Antibody replacements against a helix-turn-helix transcriptional regulator

The target is a helix-turn-helix transcriptional regulator from Eubacteriales, possibly just one domain of it: MISYKPLWKLLIDHNMTKTDLQRAIKCSSNTIGKMTRGETISMKNLIEICELFNCQLSDIAIIENDKKIIEND

The starting antibody Fv has a heavy chain (HC) and a light chain (LC), each numbered sequentially: VH: EVQLQQSGPELVKPGASVKMSCKASGYSITDSFMHWVKQKPGQGLEWIGYILPFNGNTKYNEKFKGKATLTSDKSSSTAYMELSSLTSEDSAVYYCARQAKEYYWGQGTLVTVSA VL: DIVMTQSPATLSVTPGDRVSLSCRASQSIGSSLHWYRQKSHESPRLLIKYASQLMSGIPSRFSGSGSGSDFTLSINSVEPEDVGVYYCQNNRHFPYTFGSGTKLEIK

Predicted starting complex, target first:
Amino acid sequence: MISYKPLWKLLIDHNMTKTDLQRAIKCSSNTIGKMTRGETISMKNLIEICELFNCQLSDIAIIENDKKIIEND
Amino acid sequence: EVQLQQSGPELVKPGASVKMSCKASGYSITDSFMHWVKQKPGQGLEWIGYILPFNGNTKYNEKFKGKATLTSDKSSSTAYMELSSLTSEDSAVYYCARQAKEYYWGQGTLVTVSA
Amino acid sequence: DIVMTQSPATLSVTPGDRVSLSCRASQSIGSSLHWYRQKSHESPRLLIKYASQLMSGIPSRFSGSGSGSDFTLSINSVEPEDVGVYYCQNNRHFPYTFGSGTKLEIK
Repeated sequence: MISYKPLWKLLIDHNMTKTDLQRAIKCSSNTIGKMTRGETISMKNLIEICELFNCQLSDIAIIENDKKIIEND
Repeated sequence: EVQLQQSGPELVKPGASVKMSCKASGYSITDSFMHWVKQKPGQGLEWIGYILPFNGNTKYNEKFKGKATLTSDKSSSTAYMELSSLTSEDSAVYYCARQAKEYYWGQGTLVTVSA
Repeated sequence: DIVMTQSPATLSVTPGDRVSLSCRASQSIGSSLHWYRQKSHESPRLLIKYASQLMSGIPSRFSGSGSGSDFTLSINSVEPEDVGVYYCQNNRHFPYTFGSGTKLEIK
């Protein structure tokens, strides 16, 4: 399961909104919506985000186990 | 070719303000962050802050809040930095630098604060 | 603020030497570390971004390594044109602080 939580923190640190990101990388609102819902987006979009912030993929997205089932902690 | 052309040297009196420019050519200024860096004579580099010209958002090193003001003009592809209440500690070369997949630095603007 | 500590302050070498420049961050910055060279009377030039990514047009004798808080710039065979001051920069956390520099000179 992909998580964009690192990207959302990066936006906050840079005083940017999701709309600011959309405009800066010139992507569709659907692309922003996919990231908000934790869905995959094109590698092209991921590369553009990394180039904007001069960072790596791991700085904007991580792979999380979807372990919502907490049996015994 | 991407180039950042900075305005010429400034000789100013203490207490005054100065506004310097950084004109971009070979790309749209709105495509990337523009950083500003200070270097006092014979010394190292200090990060001042950046502006994202697309929306005017800025981030400042706390040391330079109230000293430096970053702005931009999209139509002329120019970024600006204004330094206020100048003292001798502000005498330095000031660089603009474009942050994107490639980095470009301006040639620097020398500011000399002298009574 | 993250303090970037560079050593040595000055490095005097003979052409052909293999050299290593050290940069240490006061806290982890992952791989968000840039290396610059500034020649006399010039603006800085980015050599390596993100600890190890060599920029276009930079000779392959330059390399970078490290992550977390300890980073190294290596030149595997120094040439006279490599003289200058080398700076590392934290690019992970604001403010994006620079190290104090390592001056590379030919003896």

All structures and binding effects here are predictions from computer-generated interfaces, not measurements.

Problem 1. HC Y50 lies against the target's H14 and hydrogen-bonds to its backbone, while HC F54 rests on the target's R23. What does HC Y50N + HC F54E do?

Solution. Predicted affinity holds about level, so the starting design stays. N50 has no lasting contact and HC K59 loses its bond to the target's D13 backbone, while E54 still meets R23. An acid beside that arginine may offset the losses.

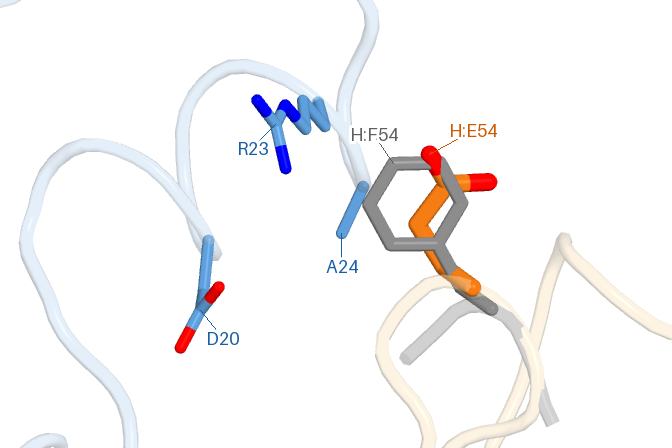
HC F54E is shown near D20, R23 and A24, with the old side chain gray, the new one orange and target residues blue. The close-ups each come from a single predicted structure, whose polar contacts are dashed; only those that persist from model to model count as bonds in the text.

Problem 2. The next step is HC Y50K + LC F94Y. Both original rings touch the target's H14, and F94 also touches D13. How does the design fare?

Solution. It is predicted to bind far more weakly and is dropped. The model finds no reliable placement, so contacts cannot explain the loss. A charged lysine may be a poor substitute for a ring here, though the added hydroxyl could also matter.

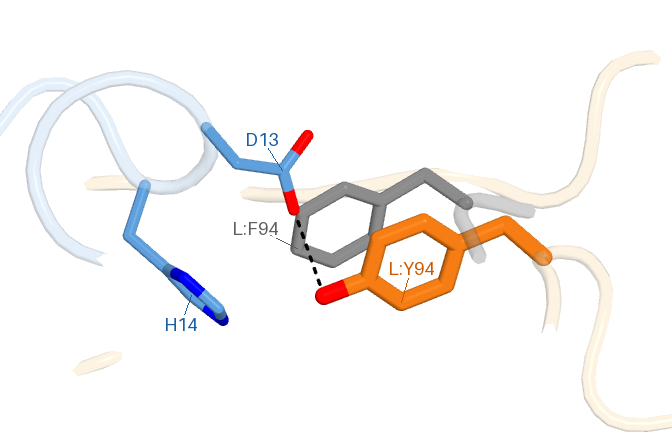
LC F94Y is shown with target D13 and H14.

Problem 3. HC Q99 and HC Y103 both press against the target's N54, and Y103 hydrogen-bonds to it. What follows from HC Q99V + HC Y103F?

Solution. Predicted binding is essentially unchanged, and neither replacement is kept. Both new side chains still touch N54. The hydrogen bond leaves with the tyrosine hydroxyl, suggesting that it contributes little.

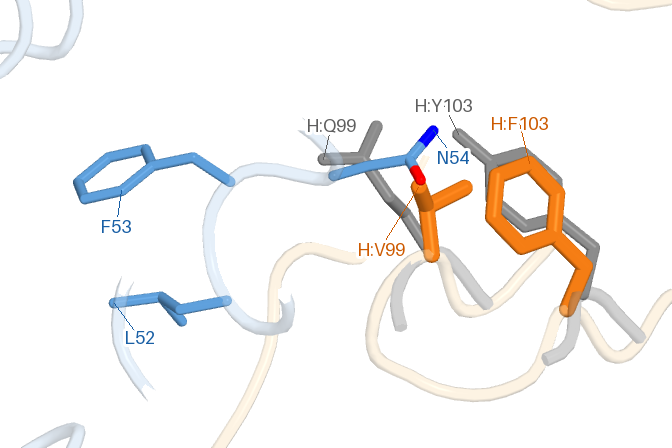
HC Q99V + HC Y103F is shown with target L52, F53 and N54.

Problem 4. HC K101 lies along the target's E51. LC Y50 covers the target's C55 and Q56 and hydrogen-bonds to D59. What is expected of HC K101Y + LC Y50H?

Solution. Neither a gain nor a loss is predicted, so the starting design remains. Y101 keeps the E51 contact. H50 gives up D59 but touches N54, C55 and Q56 and bonds to the N54 backbone, plausibly an even trade.

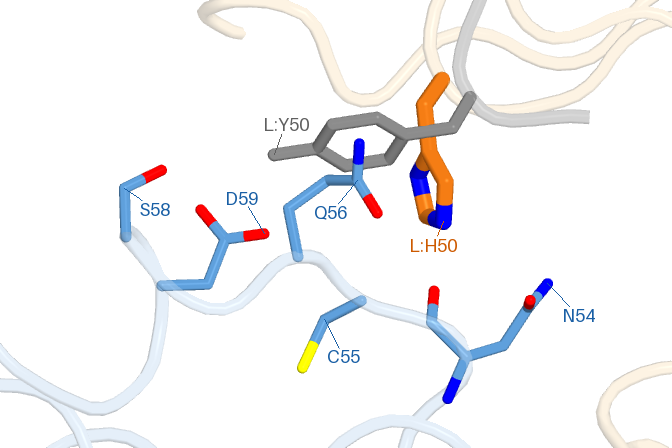
LC Y50H is shown with target N54, C55, Q56, S58 and D59.

Problem 5. HC Y50D + LC F94H replaces the ring bonded to the target's H14 backbone and the ring lying against D13 and H14. Which way does predicted affinity move?

Solution. It falls, and the pair is discarded. The modelled complex is too uncertain to yield contacts. One possibility is that aspartate is poorly suited to sitting near a backbone carbonyl and the acidic D13.

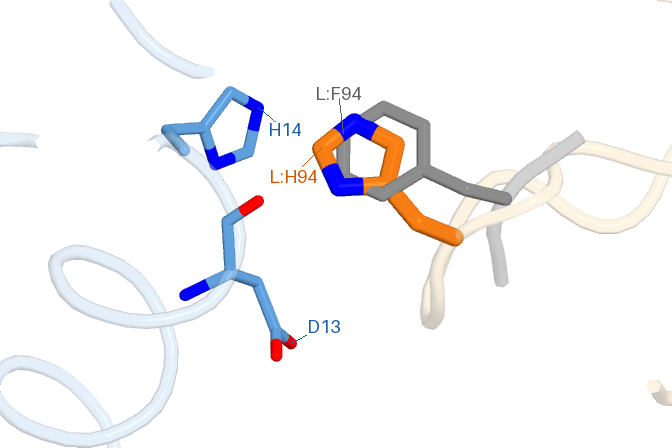
LC F94H appears beside target D13 and H14.

Problem 6. HC F33 nestles among the target's H14, L52 and F53, and LC F94 meets D13 and H14. What happens with HC F33L + LC F94H?

Solution. The design is expected to bind about as well as before and is not adopted. Of those partners, L33 retains only F53 and H94 holds neither. HC L52, F54 and N55 find new contacts with the target's H14 and M16, perhaps compensating, although several hydrogen bonds disappear. Tolerance of F94H here casts suspicion on Y50D in step 5.

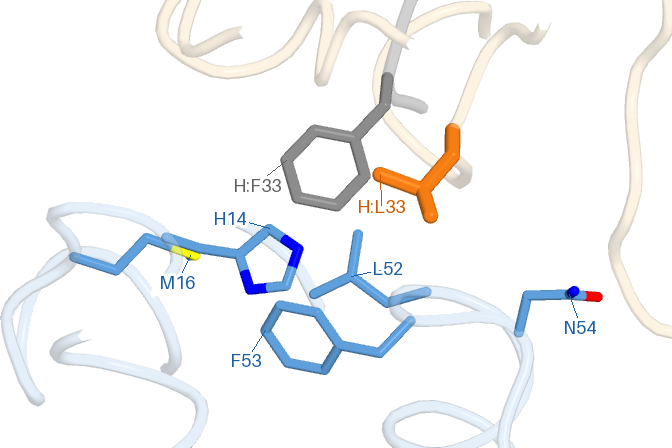
HC F33L is shown with target H14, M16, L52, F53 and N54.

Problem 7. HC N55 hydrogen-bonds to the target's D20, while HC A100 only grazes E51 and N54. What does HC N55S + HC A100S bring?

Solution. Predicted affinity stays much the same, and the starting design stands. The serines merely brush D20 and E51, respectively. HC N57 takes over the bond to D20, which may explain why N55 can be spared.

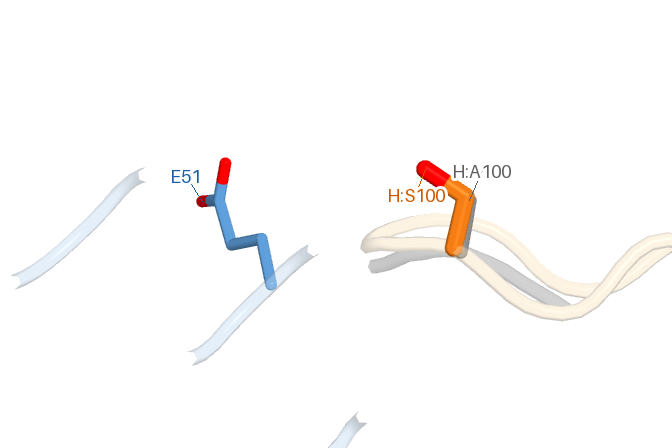
HC A100S is shown beside target E51.

Problem 8. LC Q53 skims the target's Q56, and LC Y96 skims H14. How does LC Q53R + LC Y96M compare?

Solution. No appreciable change in binding is predicted, and neither is retained. Neither new residue holds a contact, and there was probably little to lose.

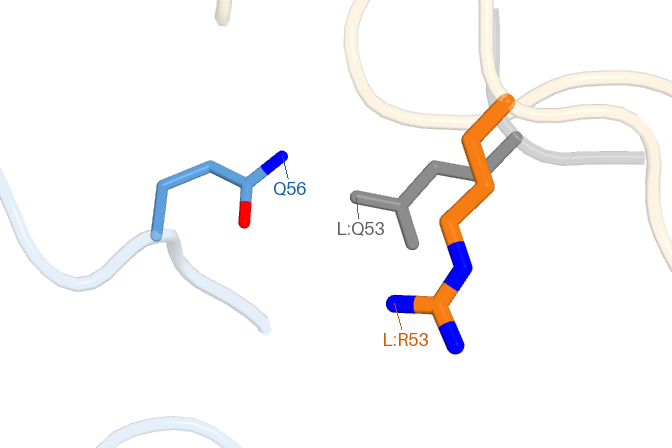
LC Q53R is shown near target Q56.

Problem 9. HC Y103 touches and hydrogen-bonds to the target's N54, while LC Y50 reaches C55, Q56 and D59. What is the effect of HC Y103W + LC Y50N?

Solution. This design is predicted to bind more tightly and becomes the best design so far. W103 keeps a bond to N54, while N50 makes only glancing contacts. HC Q99 now bonds to the target's L52 backbone, and the HC A100 backbone bonds to N54, which LC H34 releases. The heavy chain's third binding loop may be seating better, though neither replacement can be credited alone.

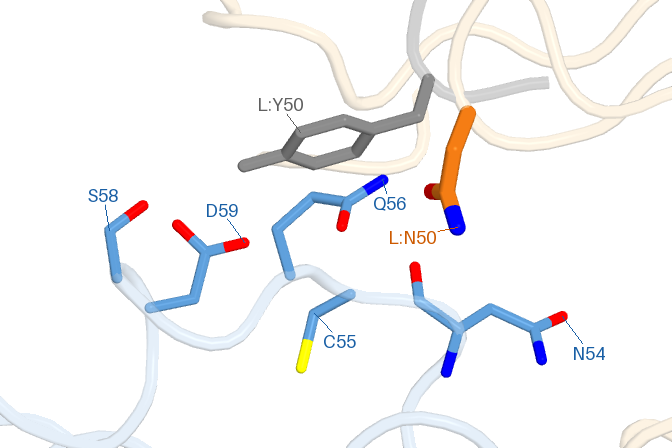
LC Y50N is shown with target N54, C55, Q56, S58 and D59.

Problem 10. In the best design so far, HC L52 rests on the target's M16, and HC K101 forms a salt bridge with E51. What about HC L52K + HC K101Y?

Solution. A large predicted loss rules it out. No dependable bound structure emerges. Since K101Y was tolerated in step 4, a charge against the nonpolar M16 is the likelier cause, but removing the salt bridge may contribute.

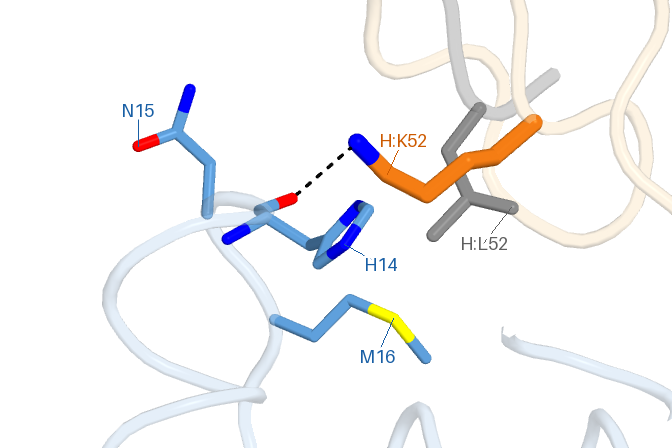
HC L52K is shown with target H14, N15 and M16.

Problem 11. HC Y50 still holds the target's H14, and HC F54 now leans on D20. Where does HC Y50D + HC F54Y lead?

Solution. The result is expected to be a weaker binder and is set aside. D50 scarcely reaches H14, whereas Y54 touches both D20 and R23. As in step 5, the short acid at HC 50 looks like the liability.

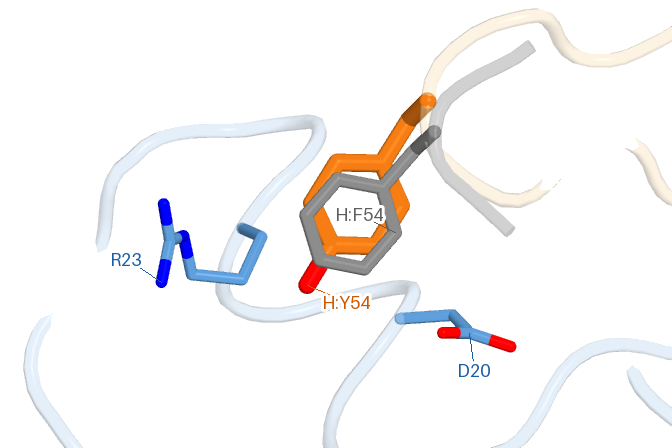
HC F54Y is shown with target D20 and R23.

Problem 12. Consider HC Y50H + LC N91M. Y50 has its ring contact and backbone bond with the target's H14, and N91 lightly touches F53 and N54. What is the outcome?

Solution. Predicted affinity falls, so the step 9 design stays. H50 only brushes H14, and M91 has no persistent partner. HC F33 also loses the target's M16, and HC A100 its bond to N54. Histidine may lack tyrosine's reach, or methionine may disturb its neighbours.

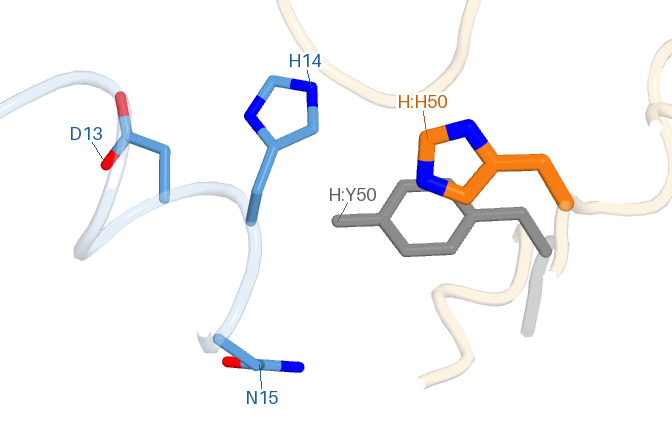
HC Y50H is shown with target D13, H14 and N15.

Problem 13. HC A100 bonds to the target's N54 through its backbone, and LC N50 sits loosely by N54, C55 and Q56. What does HC A100R + LC N50V do?

Solution. Predicted affinity rises, and both are carried forward. R100 keeps the backbone bond and adds a salt bridge to the target's E48, a bond to the A24 backbone and contact with L52. V50 settles against C55 and Q56. Arginine's length and charge seem suited to this acidic patch, and valine's snugger fit may share the credit.

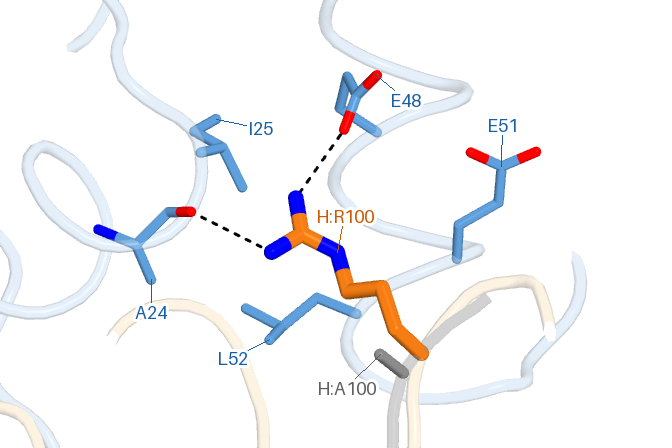
HC A100R is shown with target A24, I25, E48, E51 and L52.

Problem 14. HC N55 hydrogen-bonds to the target's D20, and HC W103 to N54. How does HC N55S + HC W103S fare?

Solution. There is a predicted gain, making this the best design so far. S55 hardly meets D20 and S103 has no stable contact, but HC N57 picks up D20. The backbone bond to N54 passes from HC R100 to HC Q99, and R100 gains contact with the target's E51. Because N55S made little difference in step 7, a smaller residue at 103 may be letting the arginine-bearing loop settle.

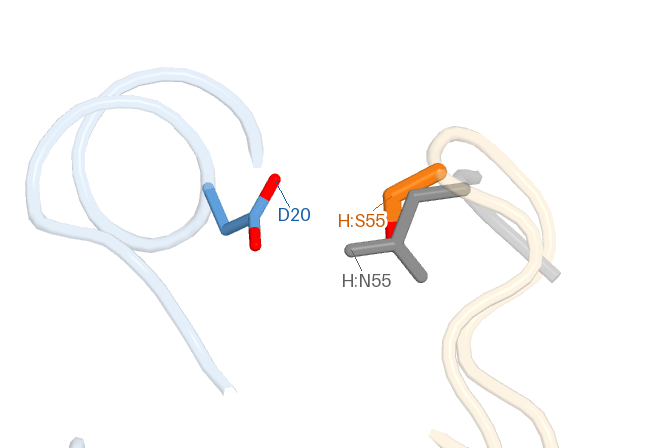
HC N55S is shown beside target D20.

Problem 15. HC L52 now touches the target's M16 and D20, while LC S31 has no regular partner. What comes of HC L52F + LC S31T?

Solution. Predicted binding hardly moves, so the step 14 design stays. F52 additionally reaches the target's A24, T31 grazes Q56, and HC D31 pairs with K26. These additions may be cancelled by the loss of three links to the target: HC N57 to D20, HC K101 to E48 and LC K49 to E51.

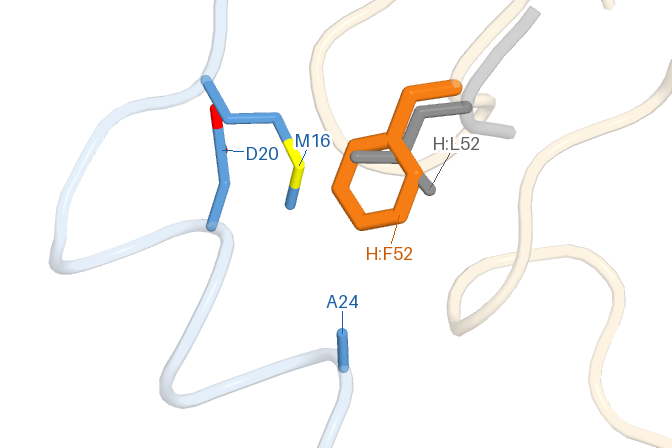
HC L52F is shown with target M16, D20 and A24.

Problem 16. LC K49, a framework residue, forms a salt bridge with the target's E51 and a hydrogen bond with N54. HC L52 lies against M16 and D20. What does HC L52W + LC K49N give?

Solution. It is predicted to bind more weakly and is not kept. W52 touches the same residues as F52 did, while N49 only skims N54. Much of the rearrangement resembles step 15, but HC F54 also leaves D20. Tryptophan's bulk, the missing lysine or both could be responsible.

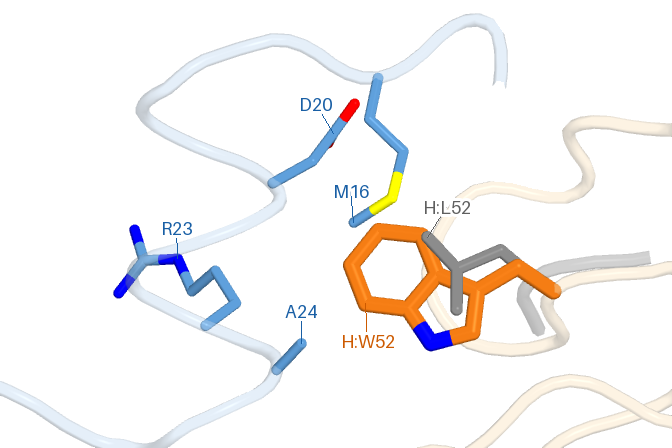
HC L52W is shown with target M16, D20, R23 and A24.

Problem 17. HC L52 contacts the target's M16 and D20, and HC S103 has no consistent contact. What is expected of HC L52F + HC S103W?

Solution. A loss is predicted, and the pair is dropped. F52 again adds A24 and W103 regains N54, but the HC Q99 and R100 contacts largely revert to their pattern before step 14. With L52F roughly neutral in step 15, this supports the inference that a bulky residue at 103 hinders this loop once R100 is present.

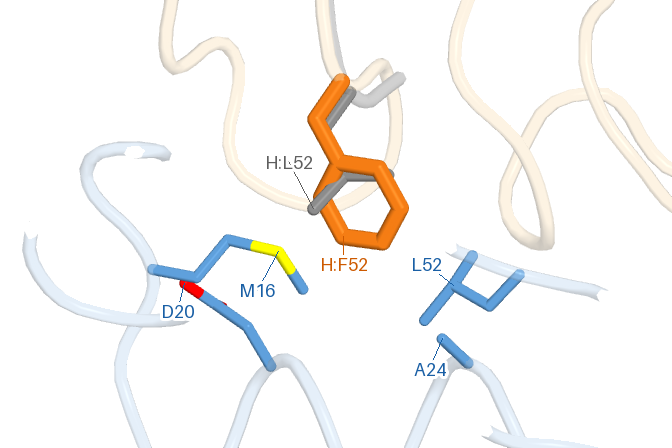
HC L52F appears with target M16, D20, A24 and L52.

The best design overall comes from step 14 and differs from the start by HC N55S + HC A100R + HC Y103S + LC Y50V: VH: EVQLQQSGPELVKPGASVKMSCKASGYSITDSFMHWVKQKPGQGLEWIGYILPFSGNTKYNEKFKGKATLTSDKSSSTAYMELSSLTSEDSAVYYCARQRKESYWGQGTLVTVSA VL: DIVMTQSPATLSVTPGDRVSLSCRASQSIGSSLHWYRQKSHESPRLLIKVASQLMSGIPSRFSGSGSGSDFTLSINSVEPEDVGVYYCQNNRHFPYTFGSGTKLEIK

It is predicted to bind far more tightly than the starting design, with moderate confidence in the modelled interface.

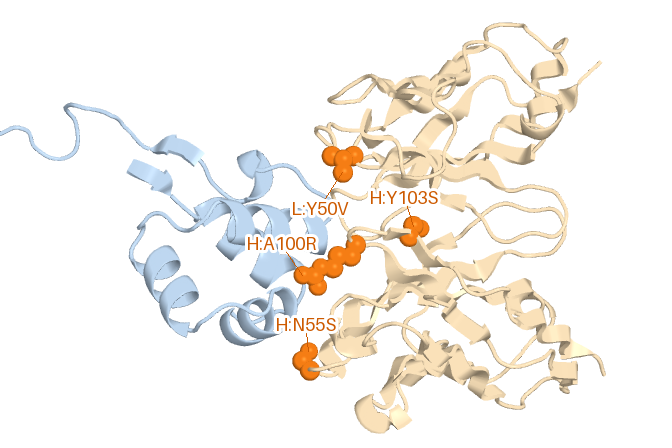
The whole final complex is shown with the target pale blue, the binder pale orange and the changed side chains as orange spheres.

Against this target, the predictions favor positive side chains facing its E48 and E51, supplied by HC R100, HC K101 and LC K49, with LC R92 meeting D59. They favor a small residue at HC 103 alongside R100, where the loop backbone can hold the target's N54, and a compact valine at LC 50 near Q56. HC 55 can be serine when HC N57 holds the target's D20.

Around the target's H14 and M16, the predictions favor keeping tyrosine at HC 50 and a moderately sized nonpolar residue at HC 52. HC F33, HC F54 and LC F94 complete that surface, though each tolerated a replacement. The choices to avoid, all seen in paired replacements with predicted losses, are lysine, aspartate or histidine at HC 50, lysine or tryptophan at HC 52, asparagine at LC 49, and tryptophan at HC 103 once R100 is in place.